# Substitutions in a minibinder against a Rieske domain-containing protein

The target was a bacterial Rieske domain-containing protein.

Target sequence: MTGTRVVEASAIPHPGDFITVRVDATPYLVTHDANGQVHVLVNTCTHQAATVCRATSGNADSFECPNHFWVYRNDGTFVGSRLALATGREAPADPSKNLASVPFTVADGWIVAHTD

Starting binder sequence: SEEELRREFEYYARKMRRMRERGASEAAIAAALREMLRRLGLDELFDRLSERDKRNVLYNVVYDPEFTKEELLLMIKLYIEREAAR

Backbone model:
């Protein structure tokens, strides 16, 4: 299987750490969640395709798209819009709205995304 | 009253959605949005928004049938607060 090196695993050593990187036109959001799991996510809002996280790196449990305030956990799960949540309109679980998740392996200290 | 303002929002939101379905121009739909905002007392705040943020507001009003007046107000406030923090 052909893979793409996206970031070194040592770059996100702590829970909440994330890095954004664009490789071969794909905008990745690579995260380390509270359960110790790494996620390779596509950094594209599932609403209207805006870039979700505009920071290069940081530590966060969730991300908010700046356009319509859609919120995602750092495992990619869609939570709802901040507008709906703050005004009491519930957002039921909807996996079709989750950020696209990319299968990956760790090889030679690198997180390697597999898009095929 | 708040209930009256909610009814105003719903009337214009339905009107704009019907305009879109009938192929009305973007200019005609934007004019309806501005009239709604004037009646809700939100037109001056909206005018402070960037063109991108204005389009994002219009999108929610026209394409989200569950979008509410309370969400509209919060959305505008959040955009203004974001610009003030820059």
């Amino acid at each position: 299987m052909t893979g793409t090196r996206v970031v070194e695993a040592s770059a996100i050593p702590h829970p909440g750490d994330f890095i954004t990187v664009r490789v071969d036109a794909t905008p990745y959001l690579v995260t380390h969640d509270a359960n110790g799991q790494v996620h390779v996510l596509v950094n594209t809002c599932t609403h209207q395709a805006a870039t979700v996280c505009r920071a290069t790196s940081g530590n966060a449990d969730s991300f908010e798209c700046p356009n319509h305030f859609w919120v995602y956990r750092n495992d990619g799960t869609f939570v709802g819009s901040r507008l709906a949540l703050a005004t009491g309109r519930e957002a039921p679980a909807d996996p079709s709205k989750n950020l696209a998740s990319v299968p990956f392996t760790v090889a030679d200290g690198w997180i390697v995304a597999h898009t095929d | 009253s708040e209930e009256e303002l909610r009814r105003e929002f719903e009337y214009y939101a339905r009107k704009m959605r019907r305009m879109r379905e009938r192929g009305a121009s973007e200019a005609a739909i934007a004019a309806a949005l501005r009239e709604m905002l004037r009646r809700l007392g939100l037109d001056e705040l909206f005018d402070r928004l960037s063109e991108r943020d204005k389009r994002n507001v219009l999108y929610n009003v026209v394409y989200d049938p569950e979008f509410t007046k309370e969400e509209l107000l919060l959305m505008i406030k959040l955009y203004i607060e974001r610009e003030a923090a820059r």

All structures and effects described here were predicted by computation and, though plausible, were not verified by measurement.

## Candidate 1: N56G and L74R

In simulations of the complex, the N56G/L74R variant was predicted to bind far less favorably than the starting design. The binder's Asn56, in helix 4, had rested against target Asn67 and His68, and its Leu74, in helix 5, against target Leu83. The variant could not be placed reliably. Glycine may have loosened the helix, or arginine may have brought charge into a nonpolar contact.

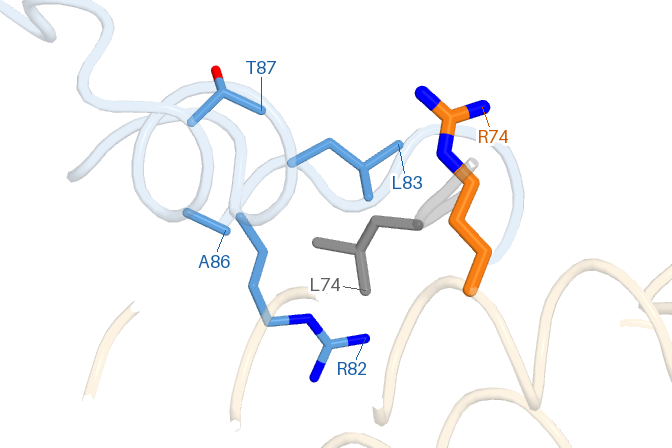
L74R near target Arg82, Leu83, Ala86 and Thr87, with the old side chain in gray, the new one in orange and target residues in blue. Here and below, any dashes link polar atoms that lie close in one sampled model; the description keeps to bonds found in a majority of the models.

## Candidate 2: E66F and R82Y

The main point about E66F with R82Y was that the pair greatly weakened the predicted interaction. The binder's loop residue Glu66 had formed a salt bridge with target Arg89, and binder Arg82, in helix 5, had hydrogen-bonded to the backbone of target Pro66. No dependable complex emerged. Phenylalanine cannot form a salt bridge, but either substitution could have been responsible.

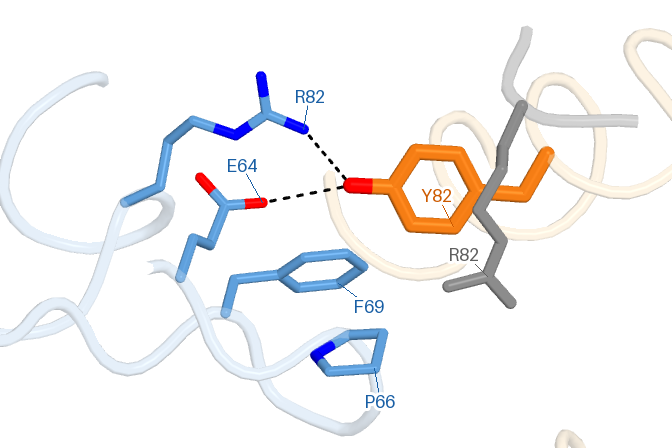
The binder's R82Y near target Glu64, Pro66, Phe69 and Arg82.

## Candidate 3: R52E and F67I

The prediction for R52E with F67I: strongly affinity-reducing. Binder Arg52, in helix 4, had sat near the like-charged target Arg54, while binder Phe67, in the loop, only grazed target Leu83. Reversing the charge might have relieved repulsion, yet the variant had no clear binding position. The old contacts did not explain this.

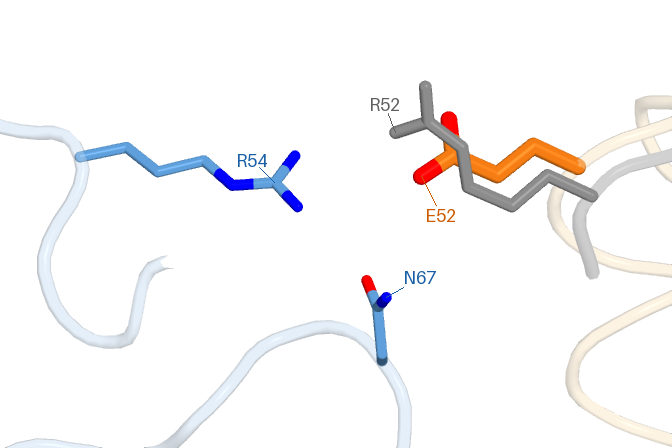
R52E near target Arg54 and Asn67.

## Candidate 4: Y59D, Y79H and R82I

With Y59D, Y79H and R82I, the predicted affinity stayed about where it was, and the starting design was kept. In binder helix 4, Tyr59 had lain against target His47 and Gln48, hydrogen-bonding to the latter, whereas Asp59 only brushed target Gln48 and His68. In helix 5, His79 kept the tyrosine's contact with target Phe69 but lost its hydrogen bond to the backbone of target Asn67. Binder Ile82 traded the bond to target Pro66 for contact with Phe69, and binder Glu66 gained a backbone hydrogen bond to target Arg89. Gains and losses may have cancelled.

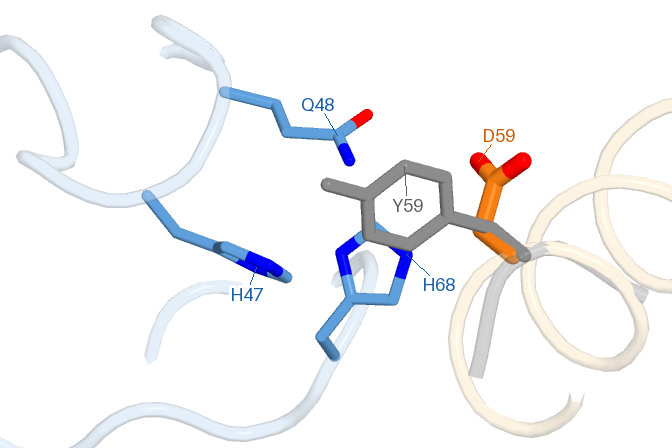
Y59D near target His47, Gln48 and His68.

## Candidate 5: N60P and E70D

In simulations, the N60P/E70D variant was predicted to bind more favorably than the starting design, and both substitutions were carried forward. In binder helix 4, Pro60 lay against target His68 as asparagine had, although proline often strains a helix. In helix 5, the shorter Asp70 settled against target Thr87, which glutamate had hardly reached.

Nearby, binder Phe67 closed onto target Leu83, and binder Glu71 gained contact with target Ala84 and a hydrogen bond to its backbone. This suggested a snugger fit against the target's helix, though neither substitution could be credited alone.

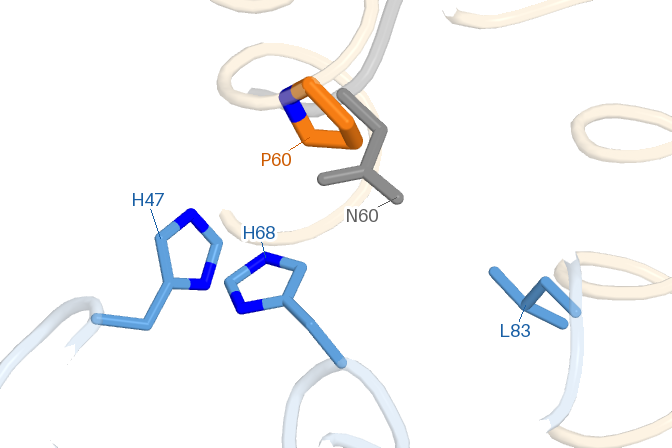
N60P near target His47, His68 and Leu83.

## Candidate 6: D70L and E71H

Together, D70L and E71H greatly weakened the modelled interaction relative to the best design so far. Binder Asp70 had touched target Thr87. Binder Glu71 had nestled against target Leu83, Ala84 and Thr87, bonding to the Ala84 backbone and forming a salt bridge with target Arg89. The variant's placement was uncertain, perhaps because a mostly neutral histidine could not sustain that bridge.

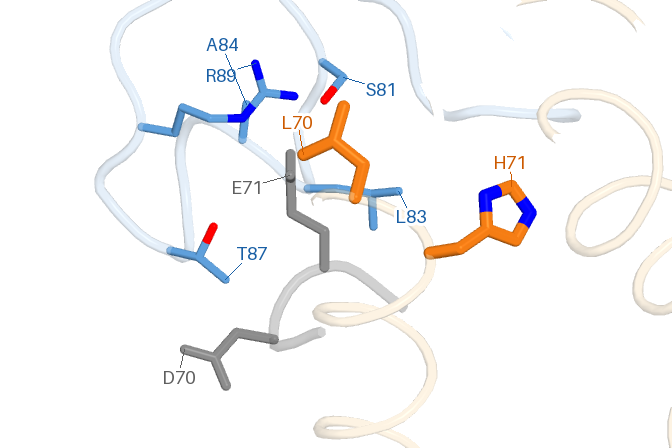
E71H and D70L, overlaid on the earlier design's pose, near target Leu83, Ala84, Thr87 and Arg89.

## Candidate 7: Y59E, E66M and E71K

The computed effect of Y59E, E66M and E71K: sharply affinity-reducing. Binder Tyr59 had contacted target His47 and Gln48, while binder Glu66 and Glu71 had paired with target Arg89. No convincing arrangement was found. Removing those acids and setting a lysine near the arginine plausibly turned attraction into repulsion.

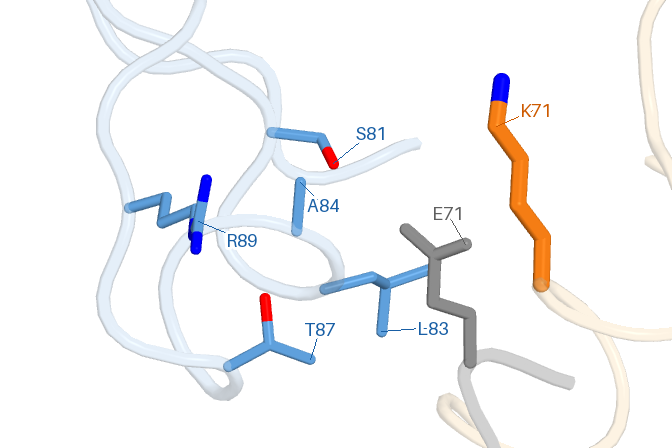
E71K near target Leu83, Ala84, Thr87 and Arg89.

## Candidate 8: E66V, E71Y and R82S

With E66V, E71Y and R82S, the expected affinity fell steeply. The binder again gave up the glutamates that paired with target Arg89, and serine was probably too short to reach the target's Pro66 backbone as arginine had. Without a trustworthy complex, these explanations remained inferences.

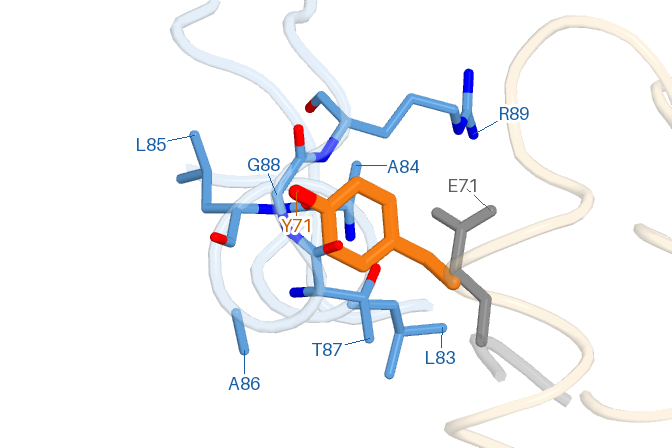
E71Y, overlaid on the earlier design's pose, beside target residues Leu83 through Arg89.

## Candidate 9: Y59D, Y63E and R82Q

In the simulated complex, the Y59D/Y63E/R82Q variant was predicted to bind far more favorably than the best design so far, and all three substitutions were carried forward. Binder Asp59 gave up the tyrosine's packing against target His47 and Gln48, but hydrogen-bonded to target Gln48 and His68 and lay against the latter. One helical turn along, binder Tyr63 had made no lasting contact, whereas Glu63 met His47 and hydrogen-bonded to it. Binder Gln82 kept the bond to the target's Pro66 backbone and added contact with target Phe69.

Some contacts lapsed: binder Asn56 with target Asn67, binder Pro60 with target His68, and binder Asp70 with target Thr87. Carboxylates readily accept hydrogen bonds from histidine and glutamine, which may explain why they suited this target loop. Y59D had also appeared in candidate 4 without a net gain, so any benefit seemed to depend on the accompanying residues.

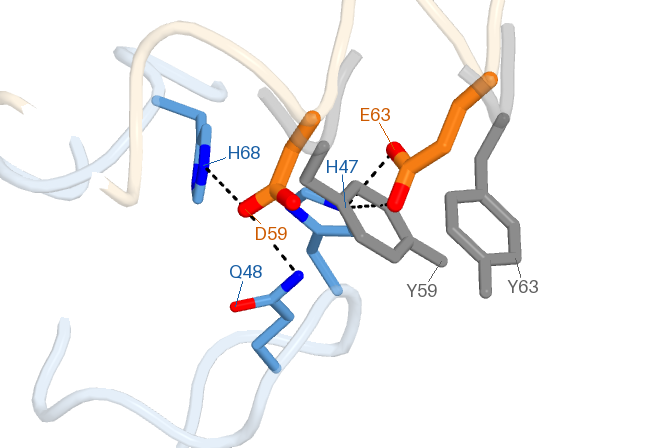
Y59D and Y63E near target His47, Gln48 and His68.

## Candidate 10: D64Q and Y79N

What mattered about D64Q with Y79N was that it severely weakened the predicted interaction. The binder's loop residue Asp64 had formed a salt bridge with target Arg89. Binder Tyr79 had lain against target Asn67 and Phe69, bonding to the Asn67 backbone. The variant had no well-defined position, possibly through loss of the charge, the ring or both.

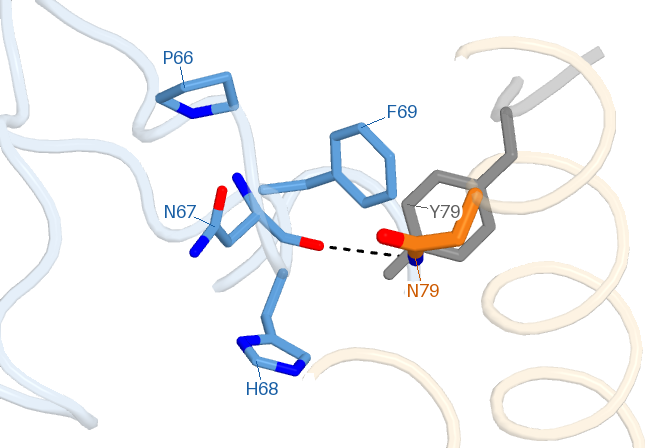
Y79N near target Pro66, Asn67, His68 and Phe69.

## Candidate 11: L78E and Y79E

The prediction for L78E with Y79E: heavily affinity-reducing. Binder Leu78, in helix 5, had leaned on target Phe69 and Arg82, and binder Tyr79 had shared the Phe69 contact. The complex could not be modelled with confidence. Adjacent carboxylates were probably costly to bury against an aromatic ring, even with a target arginine nearby.

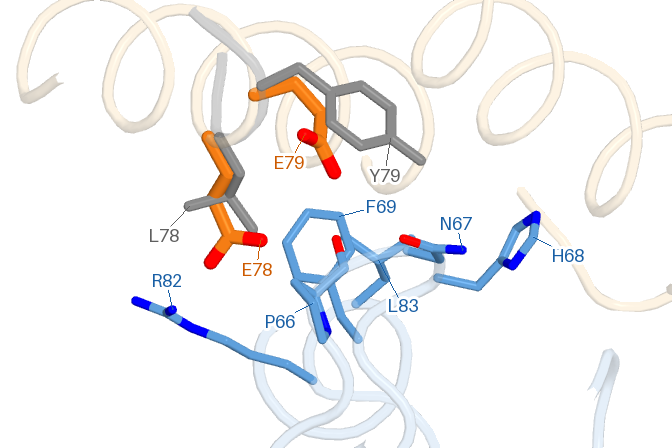
Y79E and L78E, overlaid on the earlier design's pose, near target Asn67, Phe69, Arg82 and Leu83.

## Candidate 12: L78P and Q82V

With L78P and Q82V, the computed affinity dropped sharply. Binder Leu78 and Gln82 had both touched target Phe69, and the contacts of their replacements could not be established. Proline may have distorted helix 5, and valine's side chain could not offer glutamine's hydrogen bond to target Pro66.

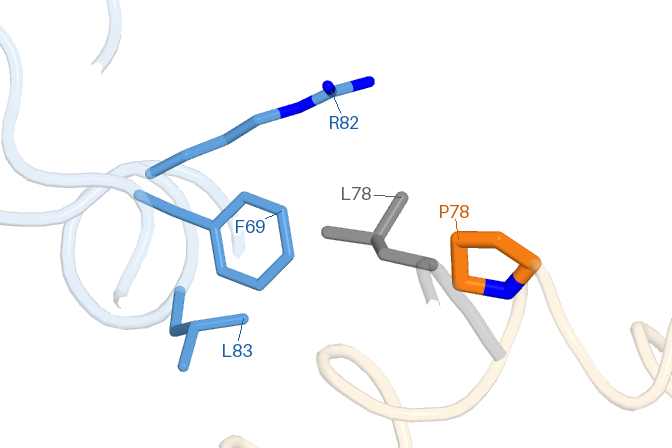
L78P, overlaid on the earlier design's pose, near target Phe69, Arg82 and Leu83.

## Candidate 13: N56S, E63S and L78D

In simulations, the N56S/E63S/L78D variant was computed to bind far less favorably than the best design so far. Binder Asn56 had contacted target His68, with a backbone hydrogen bond, and binder Glu63 had bonded to target His47. No reliable binding mode remained. The serines may have fallen short of the histidines, while binder Asp78 would have put charge where leucine had met target Phe69.

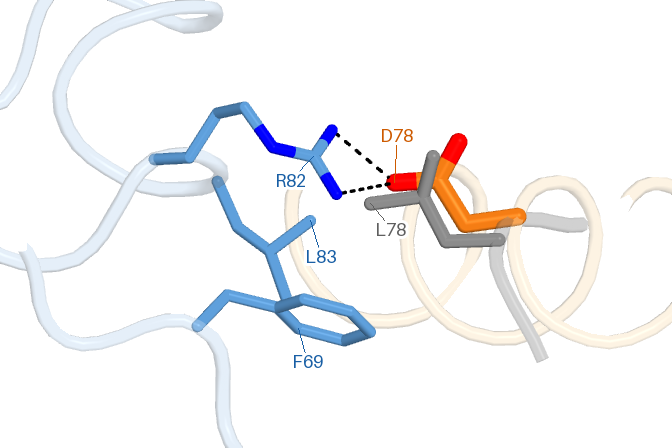
L78D near target Phe69, Arg82 and Leu83.

## Candidate 14: D64E and L78F

The combination of D64E and L78F greatly weakened the modelled interaction. Both were conservative, keeping an acid where the binder had met target Arg89 and a nonpolar group where it had met target Phe69 and Arg82. The variant nevertheless lacked a credible placement, suggesting that length or shape mattered at one or both positions.

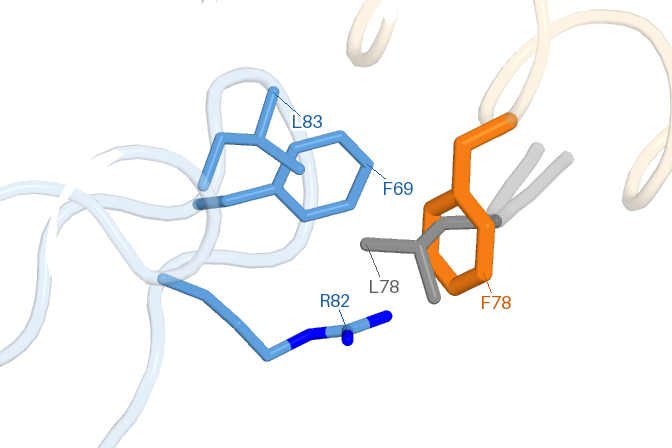
L78F near target Phe69, Arg82 and Leu83.

## Candidate 15: R52Y and L78H

The computed effect of R52Y with L78H: affinity-reducing. Binder Tyr52 gained contact and a hydrogen bond with target Asn67, which arginine had only skimmed. Binder His78 still met target Phe69 and Arg82, but binder Gln82 lost touch with Phe69. A more polar, less snug fit around that ring may have outweighed the new bond.

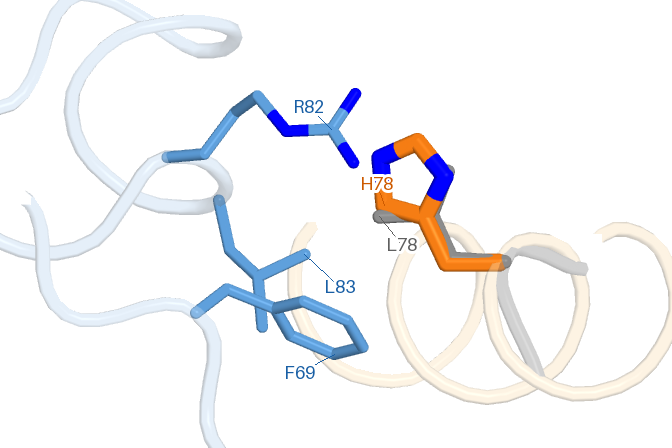
L78H near target Phe69, Arg82 and Leu83.

## Candidate 16: E63T and E66D

With E63T and E66D, the predicted affinity fell. Binder Thr63 lost glutamate's hold on target His47, while binder Asp66 preserved the contact with target Arg89. Binder Asp59 shifted a hydrogen bond from target His68 to His47, and binder Pro60 regained contact with His68. This rearrangement apparently did not make up for the missing Glu63, although E66D could also have contributed.

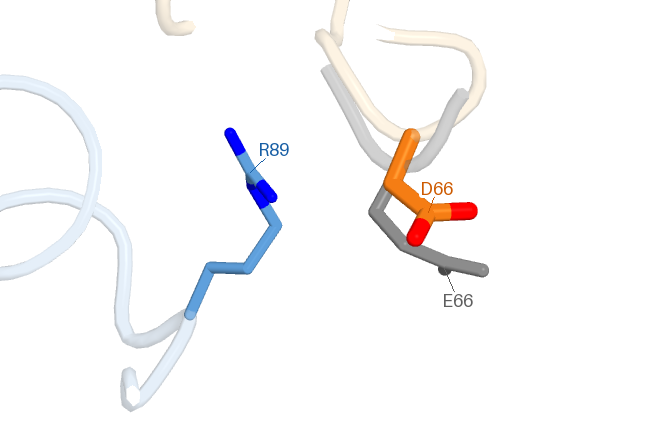
E66D near target Arg89.

## Candidate 17: D70L, E71D and L78H

In simulations, the D70L/E71D/L78H variant was predicted to bind much less favorably than the best design so far. Binder Asp70 had been only marginally in touch with target Thr87, but binder Glu71 had bonded to target Ala84 and Arg89, and binder Leu78 had met target Phe69 and Arg82. The new arrangement was unresolved. Since His78 had allowed a defined complex in candidate 15, the shorter acid at 71 or the leucine at 70 probably added to the loss.

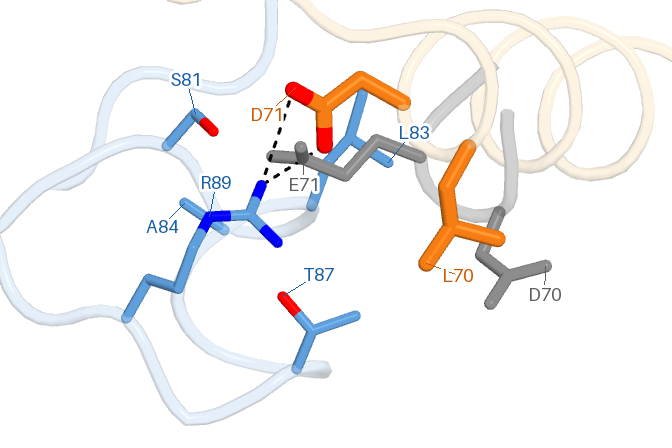
E71D and D70L near target Leu83, Ala84, Thr87 and Arg89.

## Candidate 18: D59E and Y79K

The upshot of D59E with Y79K was a weaker predicted interaction. Binder Glu59 touched target Gln48 and hydrogen-bonded to target His47, giving up aspartate's bonds to target Gln48 and His68. Binder Glu63 lost its own bond to His47, suggesting that the acids competed. Binder Lys79 kept contact with target Phe69 and bonded to the backbones of target Pro66 and Asn67, but lacked the tyrosine's packing against Asn67. Renewed contacts of binder Asn56 with target Asn67 and binder Asp70 with target Thr87 apparently did not compensate.

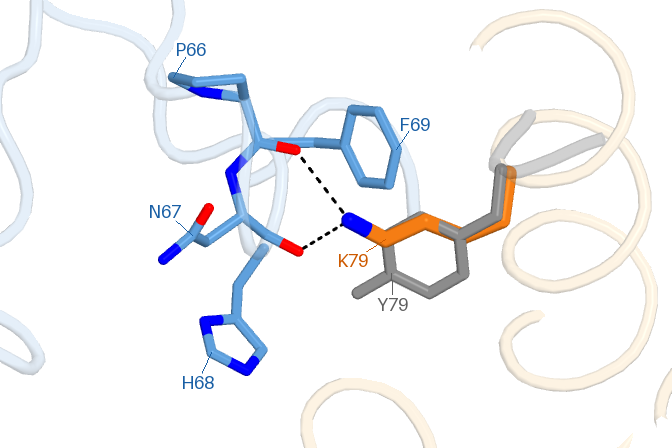
Y79K near target Pro66, Asn67, His68 and Phe69.

## The final design

Candidate 9 was the best design overall, carrying Y59D, N60P, Y63E, E70D and R82Q. It was predicted to bind far more favorably than the starting design, with a confidently modelled interface.

Final binder sequence: SEEELRREFEYYARKMRRMRERGASEAAIAAALREMLRRLGLDELFDRLSERDKRNVLDPVVEDPEFTKDELLLMIKLYIEQEAAR

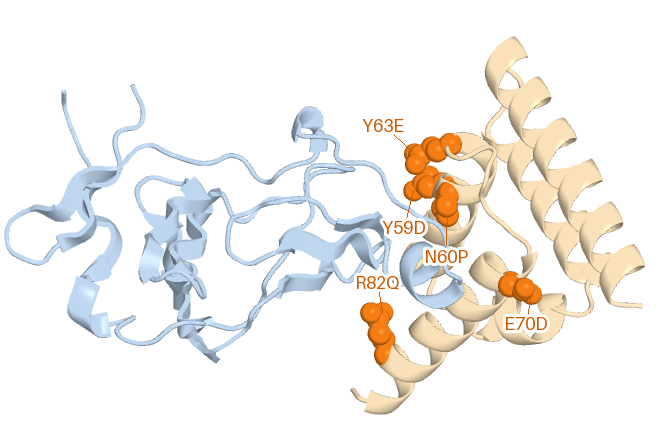
The whole final complex, with the target in pale blue, the binder in pale orange and the side chains that differ from the start as orange spheres.

## What this target wants from a binder

At target His47, Gln48 and His68, the predictions favored hydrogen-bonding partners on binder helix 4: a short acid at 59 and a longer one at 63, supported by Asn56. Around target Arg89, they favored the binder's acidic Asp64, Glu66 and Glu71, with Glu71 also reaching the backbone of target Ala84.

The preferred nonpolar contacts were binder Phe67, Leu74 and Met75 around target Leu83, and binder Leu78 against target Phe69 and Arg82. Binder Tyr79 and Gln82 combined contact with Phe69 and hydrogen bonds to the target's backbone.

The predictions argued against removing the acids facing target Arg89, placing charge at binder positions 74 or 78, or otherwise replacing Leu78. Even swaps between aspartate and glutamate at binder positions 59, 64, 66 and 71 appeared only in less favorable candidates. Because every candidate combined substitutions, these preferences were better supported for groups of residues than for any one alone.